A nanobody against a Deinococcus DUF4258 protein

A surface that mixes nonpolar side chains with charged and hydrogen-bonding groups sets a binder two tasks: it must cover the former while leaving the latter with partners or with water. The target here, a DUF4258 domain-containing protein from Deinococcus, presents such a surface. Its sequence below may represent a single domain.

Target sequence: MKKAPHPAHRYRHTAEKVRERYGLRLTRAAYRDLCARIRADLAQDRLLTYPANGTRLFLHVPWRGVTLRLIWCPHTHLIITAHHPHARWERKRARRHARQEDRAA

Starting nanobody (VHH): EVQLVESGGRLVRTGGSLRLSCAASGSISSFGAAGWFRQAPGKEREVVALIGRNSGEPWHADFVKGRFTISRDNAKNTVYLQMNSLKPEDTAVYYCAAFSSRSPKAYWGQGTQVTVSS

The structures are predicted and every binding outcome is inferred from them, with nothing measured. Numbering runs sequentially along each chain and follows no antibody scheme.

At the start, the binder's Ala33, Phe37, Val47, Leu50, Phe99 and Ala106 cover the target stretch from Leu48 to Pro51. CDR2 runs beside the preceding target loop, where binder Arg53 forms a salt bridge with target Asp45. Each design changes one binder residue and is compared with the parent sequence, meaning the best one so far.

Changing Ala106 to Val in CDR3 is expected to reduce affinity. Both side chains rest on target Pro51, so valine adds branching near the backbone without finding another partner.

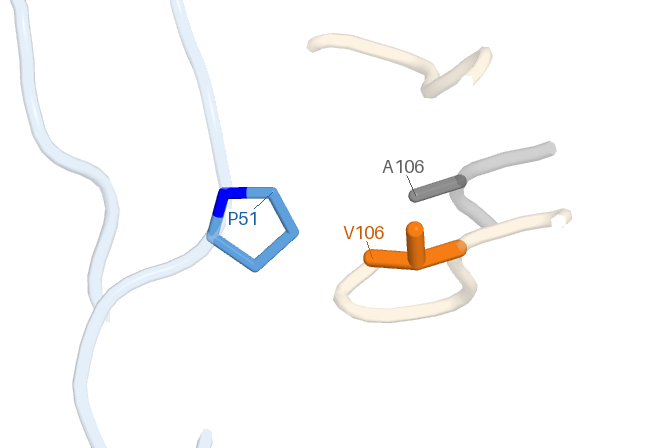
Ala106 to Val beside target Pro51, with the old side chain gray, the new one orange and the target blue. Here and below, any dashes link polar atoms that lie close in one sampled model; some don't hold up in repeat predictions, and the text doesn't count them.

Ser101 to Asp, also in CDR3, is strongly disfavored by the calculation. Serine lies against target Leu42 and hydrogen bonds to its backbone and to target Asp45. The variant cannot be placed reliably, but repulsion between neighboring carboxylates is a plausible cause.

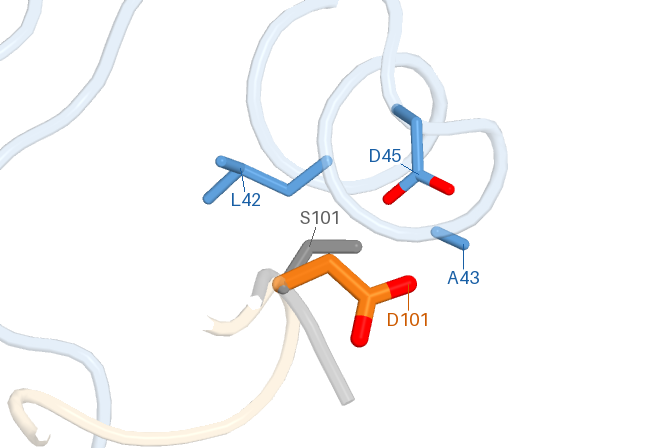
Ser101 to Asp, overlaid on the parent pose, with target Leu42, Ala43 and Asp45.

Pro104 to Leu in CDR3 is expected to enhance affinity. Proline has no consistent partner, whereas leucine reaches target Leu57. The binder shifts, gaining hydrogen bonds from Ser100 and the Ser101 backbone to target Asp45 while losing those of its Asn54 and some Arg53 packing. Nonpolar burial and a freer backbone may both contribute. Leu104 is carried forward.

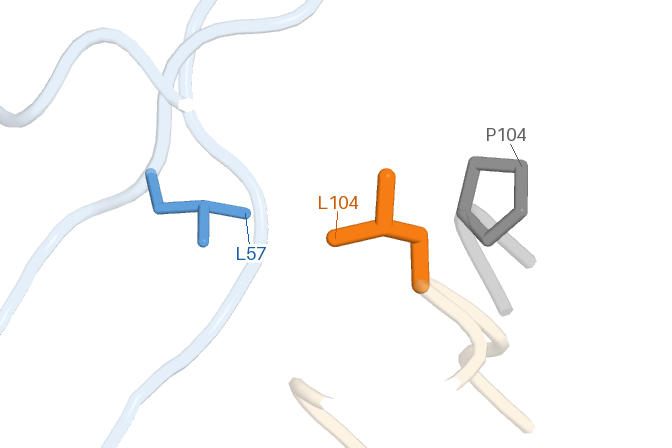
Pro104 to Leu with target Leu57.

With Leu50 changed to Arg in CDR2, the design is expected to be a much weaker binder. Leucine sits against target Leu48, Tyr50 and His60, and the arginine variant has no dependable pose. Burying a charge among these largely nonpolar and aromatic groups is probably costly.

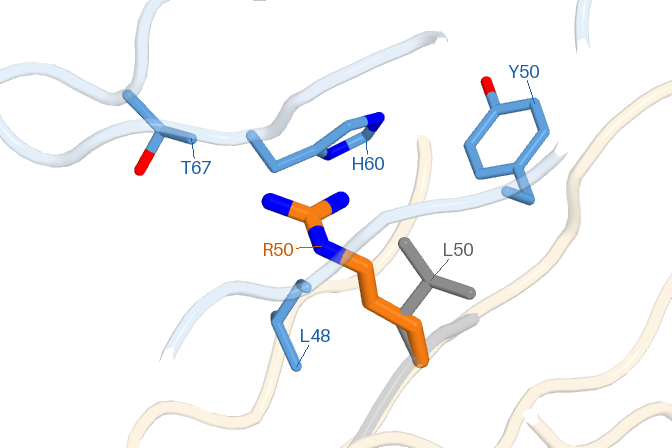
Leu50 to Arg, overlaid on the parent pose, with target Leu48, Tyr50, His60 and Thr67.

Leu50 to Trp is predicted to be very harmful. The binding geometry again becomes uncertain. Since tryptophan is uncharged, the result suggests that the space leucine fills restricts size and shape as well as polarity.

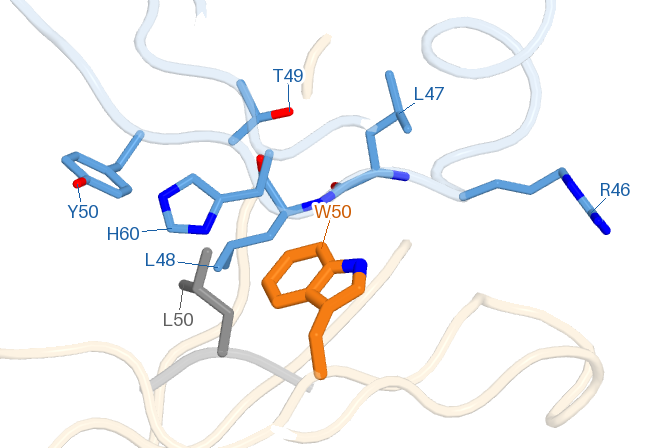
Leu50 to Trp with target Arg46 through Tyr50 and His60.

Gly52 to Ala in CDR2 is disfavored by the calculation. Either residue only grazes target Leu48, so the contacts do not explain the difference.

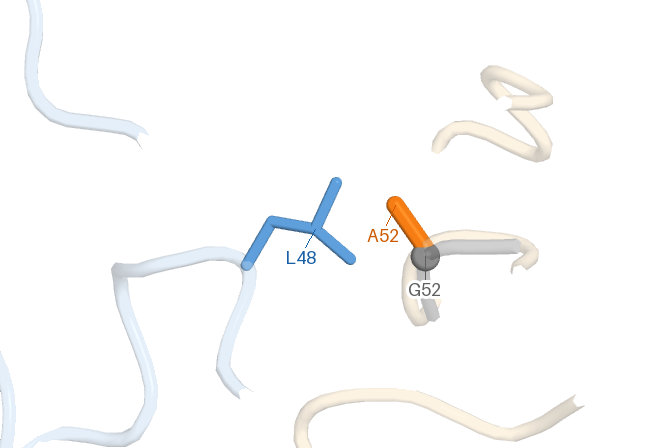
Gly52 to Ala near target Leu48, with the parent overlaid on the new pose.

Ala106 to Phe is expected to give a stronger binder. Where alanine meets only target Pro51, the ring also reaches Thr49, Tyr50 and Leu57, apparently spanning a surface that valine is too short to cover. As the pose adjusts, binder Phe37 meets target Pro51 and binder Asn54 regains its hydrogen bond to the target Gln44 backbone, although binder Asp62 leaves target His86. Phe106 joins the parent sequence.

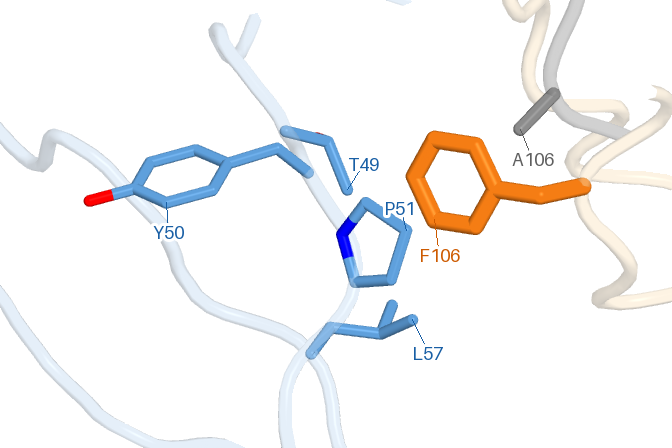
Ala106 to Phe with target Thr49, Tyr50, Pro51 and Leu57.

Gly52 to Gln is expected to reduce affinity sharply. Glutamine lies along target Arg46, Leu47 and Leu48 and hydrogen bonds to the Arg46 backbone. However, binder Asn54 and Ser55 lose contact with that arginine, and the main-chain hydrogen bond from Asn54 to target Asp45 disappears. Together with the alanine result, this suggests that the loop sits best without a side chain here.

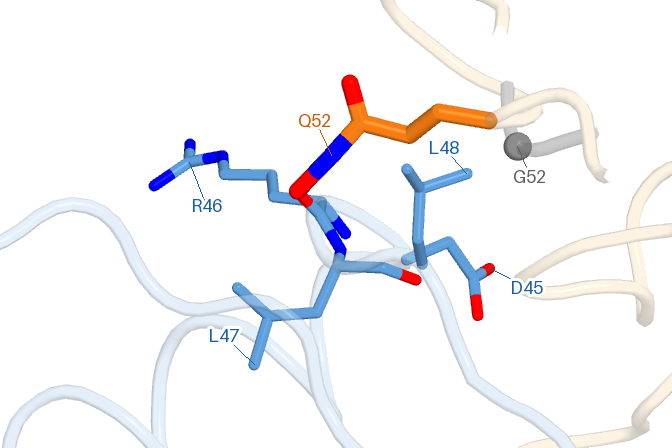
Gln in place of Gly52, with target Asp45, Arg46, Leu47 and Leu48.

Phe106 to Trp is predicted to be harmless but no improvement. The indole covers target Thr49, Tyr50 and Pro51 while missing Leu57. Either aromatic ring seems to serve, and phenylalanine stays.

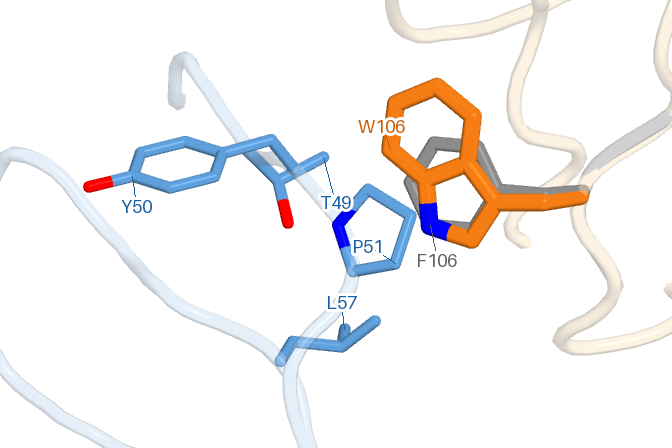
Phe106 to Trp with target Thr49, Tyr50, Pro51 and Leu57, the parent overlaid on the new pose.

The calculation disfavors Ser55 to Leu in CDR2. Serine fits against target Arg46, Leu47 and Leu48. Leucine misses Leu47, and binder Asn54 loses its backbone bond to target Asp45, perhaps because the added bulk holds the loops apart.

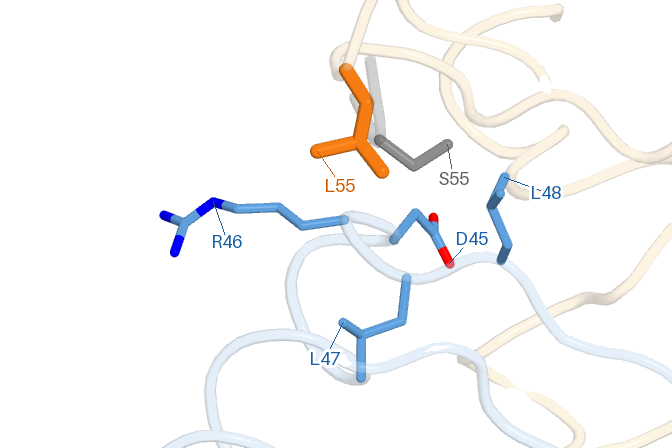
Ser55 to Leu with target Asp45, Arg46, Leu47 and Leu48.

Trp59 to Leu in CDR2 is expected to weaken binding. Tryptophan contacts target His60 and His86, while leucine keeps His60 and trades His86 for Leu48. A flat ring may suit the histidine pair better than a branched aliphatic group.

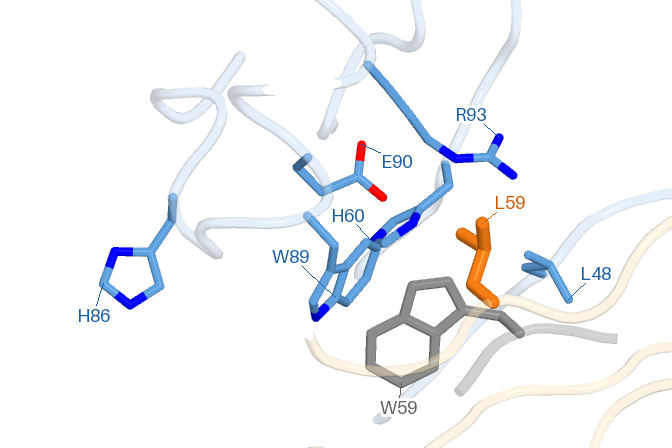
Trp59 to Leu with target Leu48, His60, His86, Trp89, Glu90 and Arg93.

Ser55 to Gln is predicted to be harmful. Glutamine holds none of serine's contacts steadily, the backbone bond between binder Asn54 and target Asp45 is again lost, and binder Trp59 leaves target His86. With both a polar and a nonpolar replacement disfavored, size is the likelier problem.

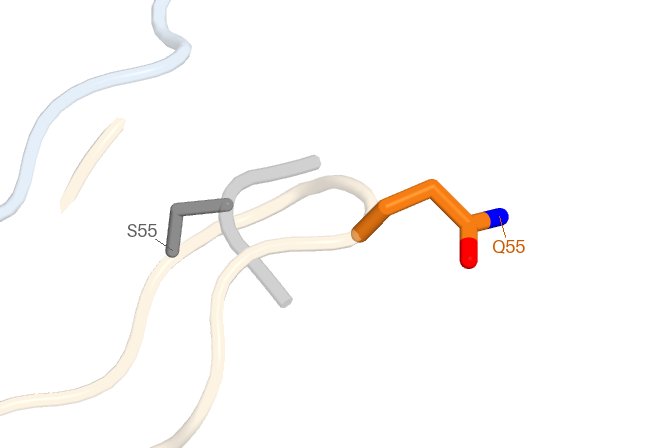
Ser55 to Gln, the parent overlaid on the new pose, with no target residue near enough to draw.

Asn54 to Arg in CDR2 leaves predicted affinity about the same. The hydrogen bond to the backbone of target Gln44 gives way to one with its side chain, while the main-chain bond to target Asp45 and the contact with Arg46 persist. Backbone pairing may matter more here than side-chain identity. The parent sequence keeps asparagine.

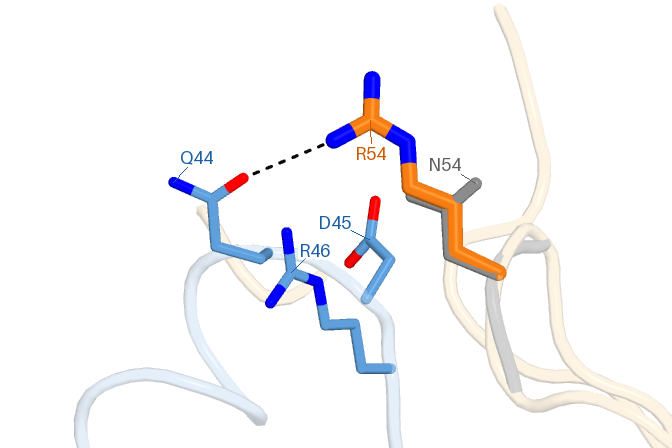
Asn54 to Arg with target Gln44, Asp45 and Arg46.

Gly32 to His in CDR1 is expected to reduce affinity. Glycine only brushes target Asp45, whereas histidine contacts Leu42 and Asp45 and hydrogen bonds to Asp45 and the Leu47 backbone. These gains do not explain the outcome, though loop strain or the cost of shedding water could outweigh them.

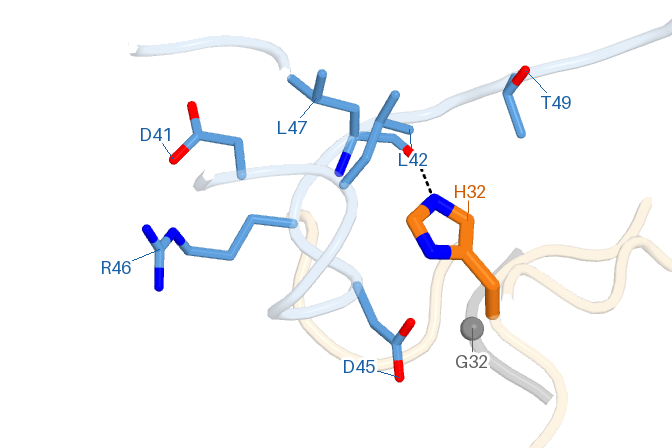
Gly32 to His with target Asp41, Leu42, Asp45, Arg46, Leu47 and Thr49.

Trp59 to Tyr is neither favored nor disfavored by the calculation. Tyrosine retains both target His60 and His86, supporting the inference that an aromatic ring is the useful feature. Tryptophan remains in place.

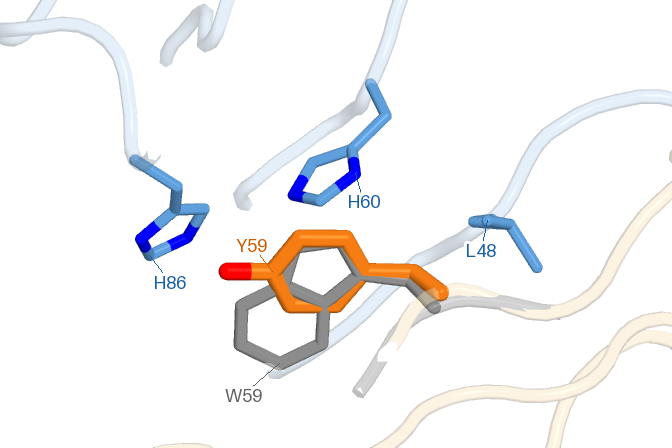
Trp59 to Tyr with target Leu48, His60 and His86.

Leu104 to Asp is expected to make a weaker binder. In the current parent sequence leucine rests on target Pro74, and aspartate finds no lasting contact. A short, charged side chain presumably prefers water to this nonpolar surface.

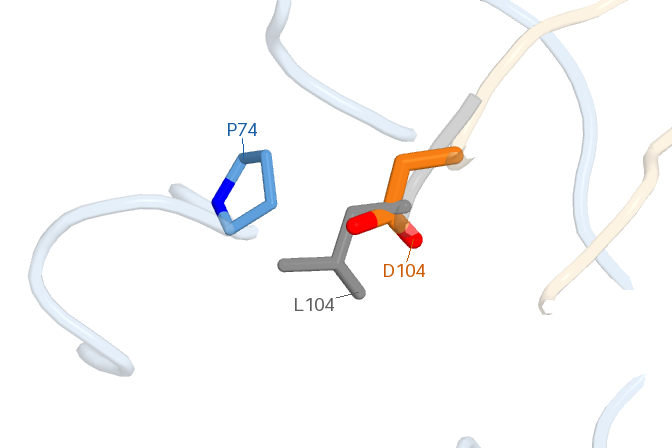
Leu104 to Asp with target Pro74.

Phe106 to Val is predicted to be very harmful. Valine gives up target Thr49, Tyr50 and Leu57 and retains only Pro51, which itself loses contact with binder Phe37 and Trp108. This strengthens the case for a broad ring at this position.

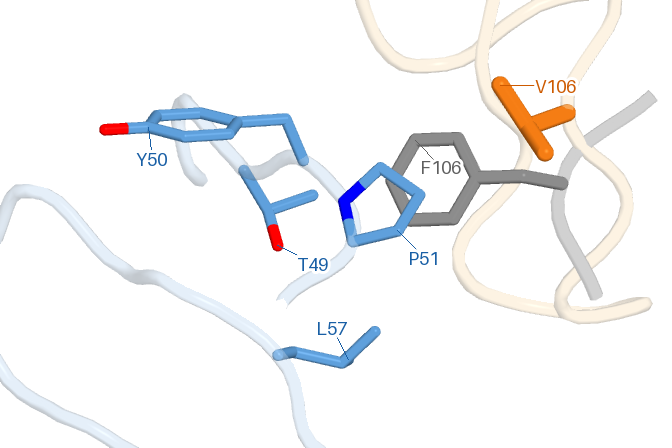
Phe106 to Val with target Thr49, Tyr50, Pro51 and Leu57.

Phe99 to Val in CDR3 is predicted to be helpful. Valine keeps the contacts with target Thr49 and Leu57 and adds Tyr50. Binder Ala33, Leu50 and Ala97 gain target Thr49, His60 and Pro51, respectively, while binder Phe106 releases Thr49 and Tyr50 and binder Phe37 releases Pro51. The smaller residue may let the surfaces settle together more evenly. Val99 is carried forward.

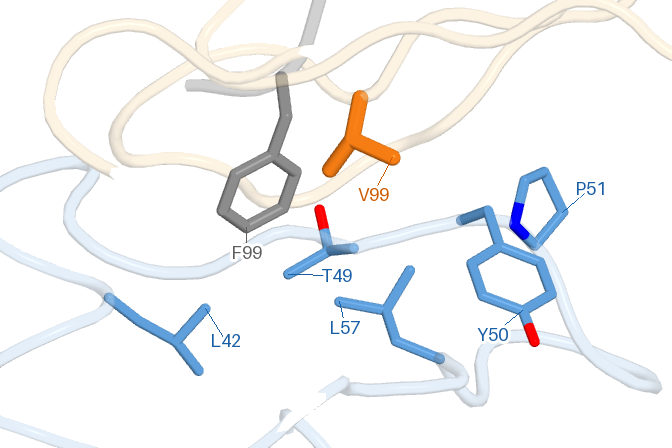
Phe99 to Val with target Leu42, Thr49, Tyr50, Pro51 and Leu57.

Pro58 to Ile in CDR2 is expected to reduce affinity greatly. Proline has no regular target contact, and isoleucine only skims target Leu48. Despite some gains elsewhere, binder Ala33, Leu50 and Asn54 lose target Thr49, His60 and Arg46, respectively. Proline may act indirectly by holding CDR2 in shape.

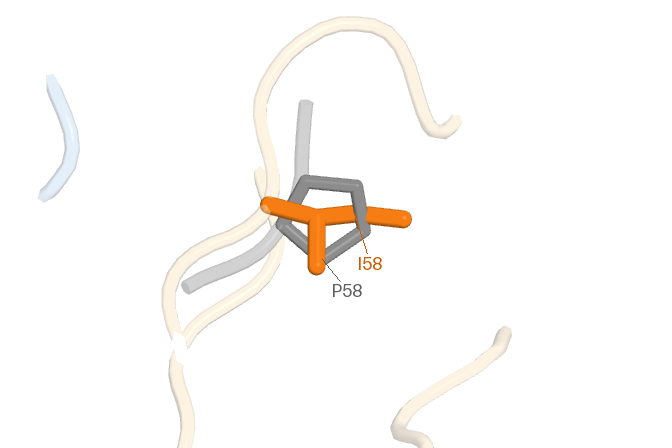
Pro58 to Ile, with no target residue near enough to draw.

The best design overall combines Pro104 to Leu, Ala106 to Phe and Phe99 to Val. The calculation favors it strongly over the start, and its interface is predicted with confidence.

Final sequence: EVQLVESGGRLVRTGGSLRLSCAASGSISSFGAAGWFRQAPGKEREVVALIGRNSGEPWHADFVKGRFTISRDNAKNTVYLQMNSLKPEDTAVYYCAAVSSRSLKFYWGQGTQVTVSS

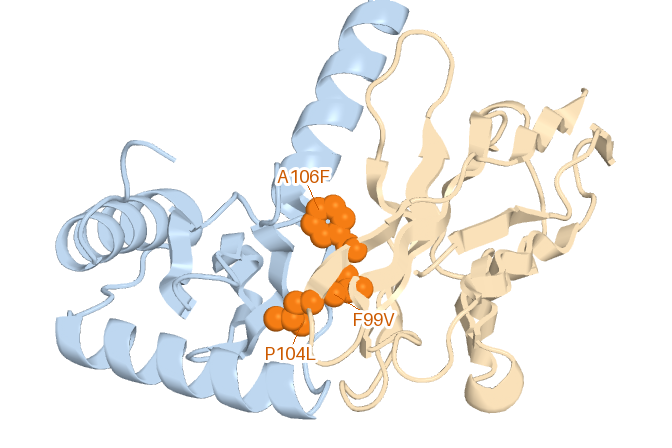
The final complex, with the target pale blue, the binder pale orange and the side chains of Val99, Leu104 and Phe106 as orange spheres.

For this target, the predictions favor nonpolar CDR3 side chains sized to their positions: compact Val99 against target Thr49, Tyr50 and Leu57, Leu104 against target Leu42, Leu57 and Pro74, and an aromatic ring at 106 over target Pro51, Thr55 and Leu57. They also favor binder Leu50 among target Leu48, Tyr50 and His60, and Trp or Tyr at binder position 59 beside target His60 and His86.

The polar part of the modelled interface centers on target Asp45, which engages the binder's Arg53, Ser101 and Asn54 backbone. Around it, the calculation prefers the small binder residues Gly32, Gly52 and Ser55, with Pro58 retained farther along CDR2. It disfavors aspartate at 101 or 104, charge or extra bulk at 50, valine at 106, and larger side chains at those small positions, even when they add contacts.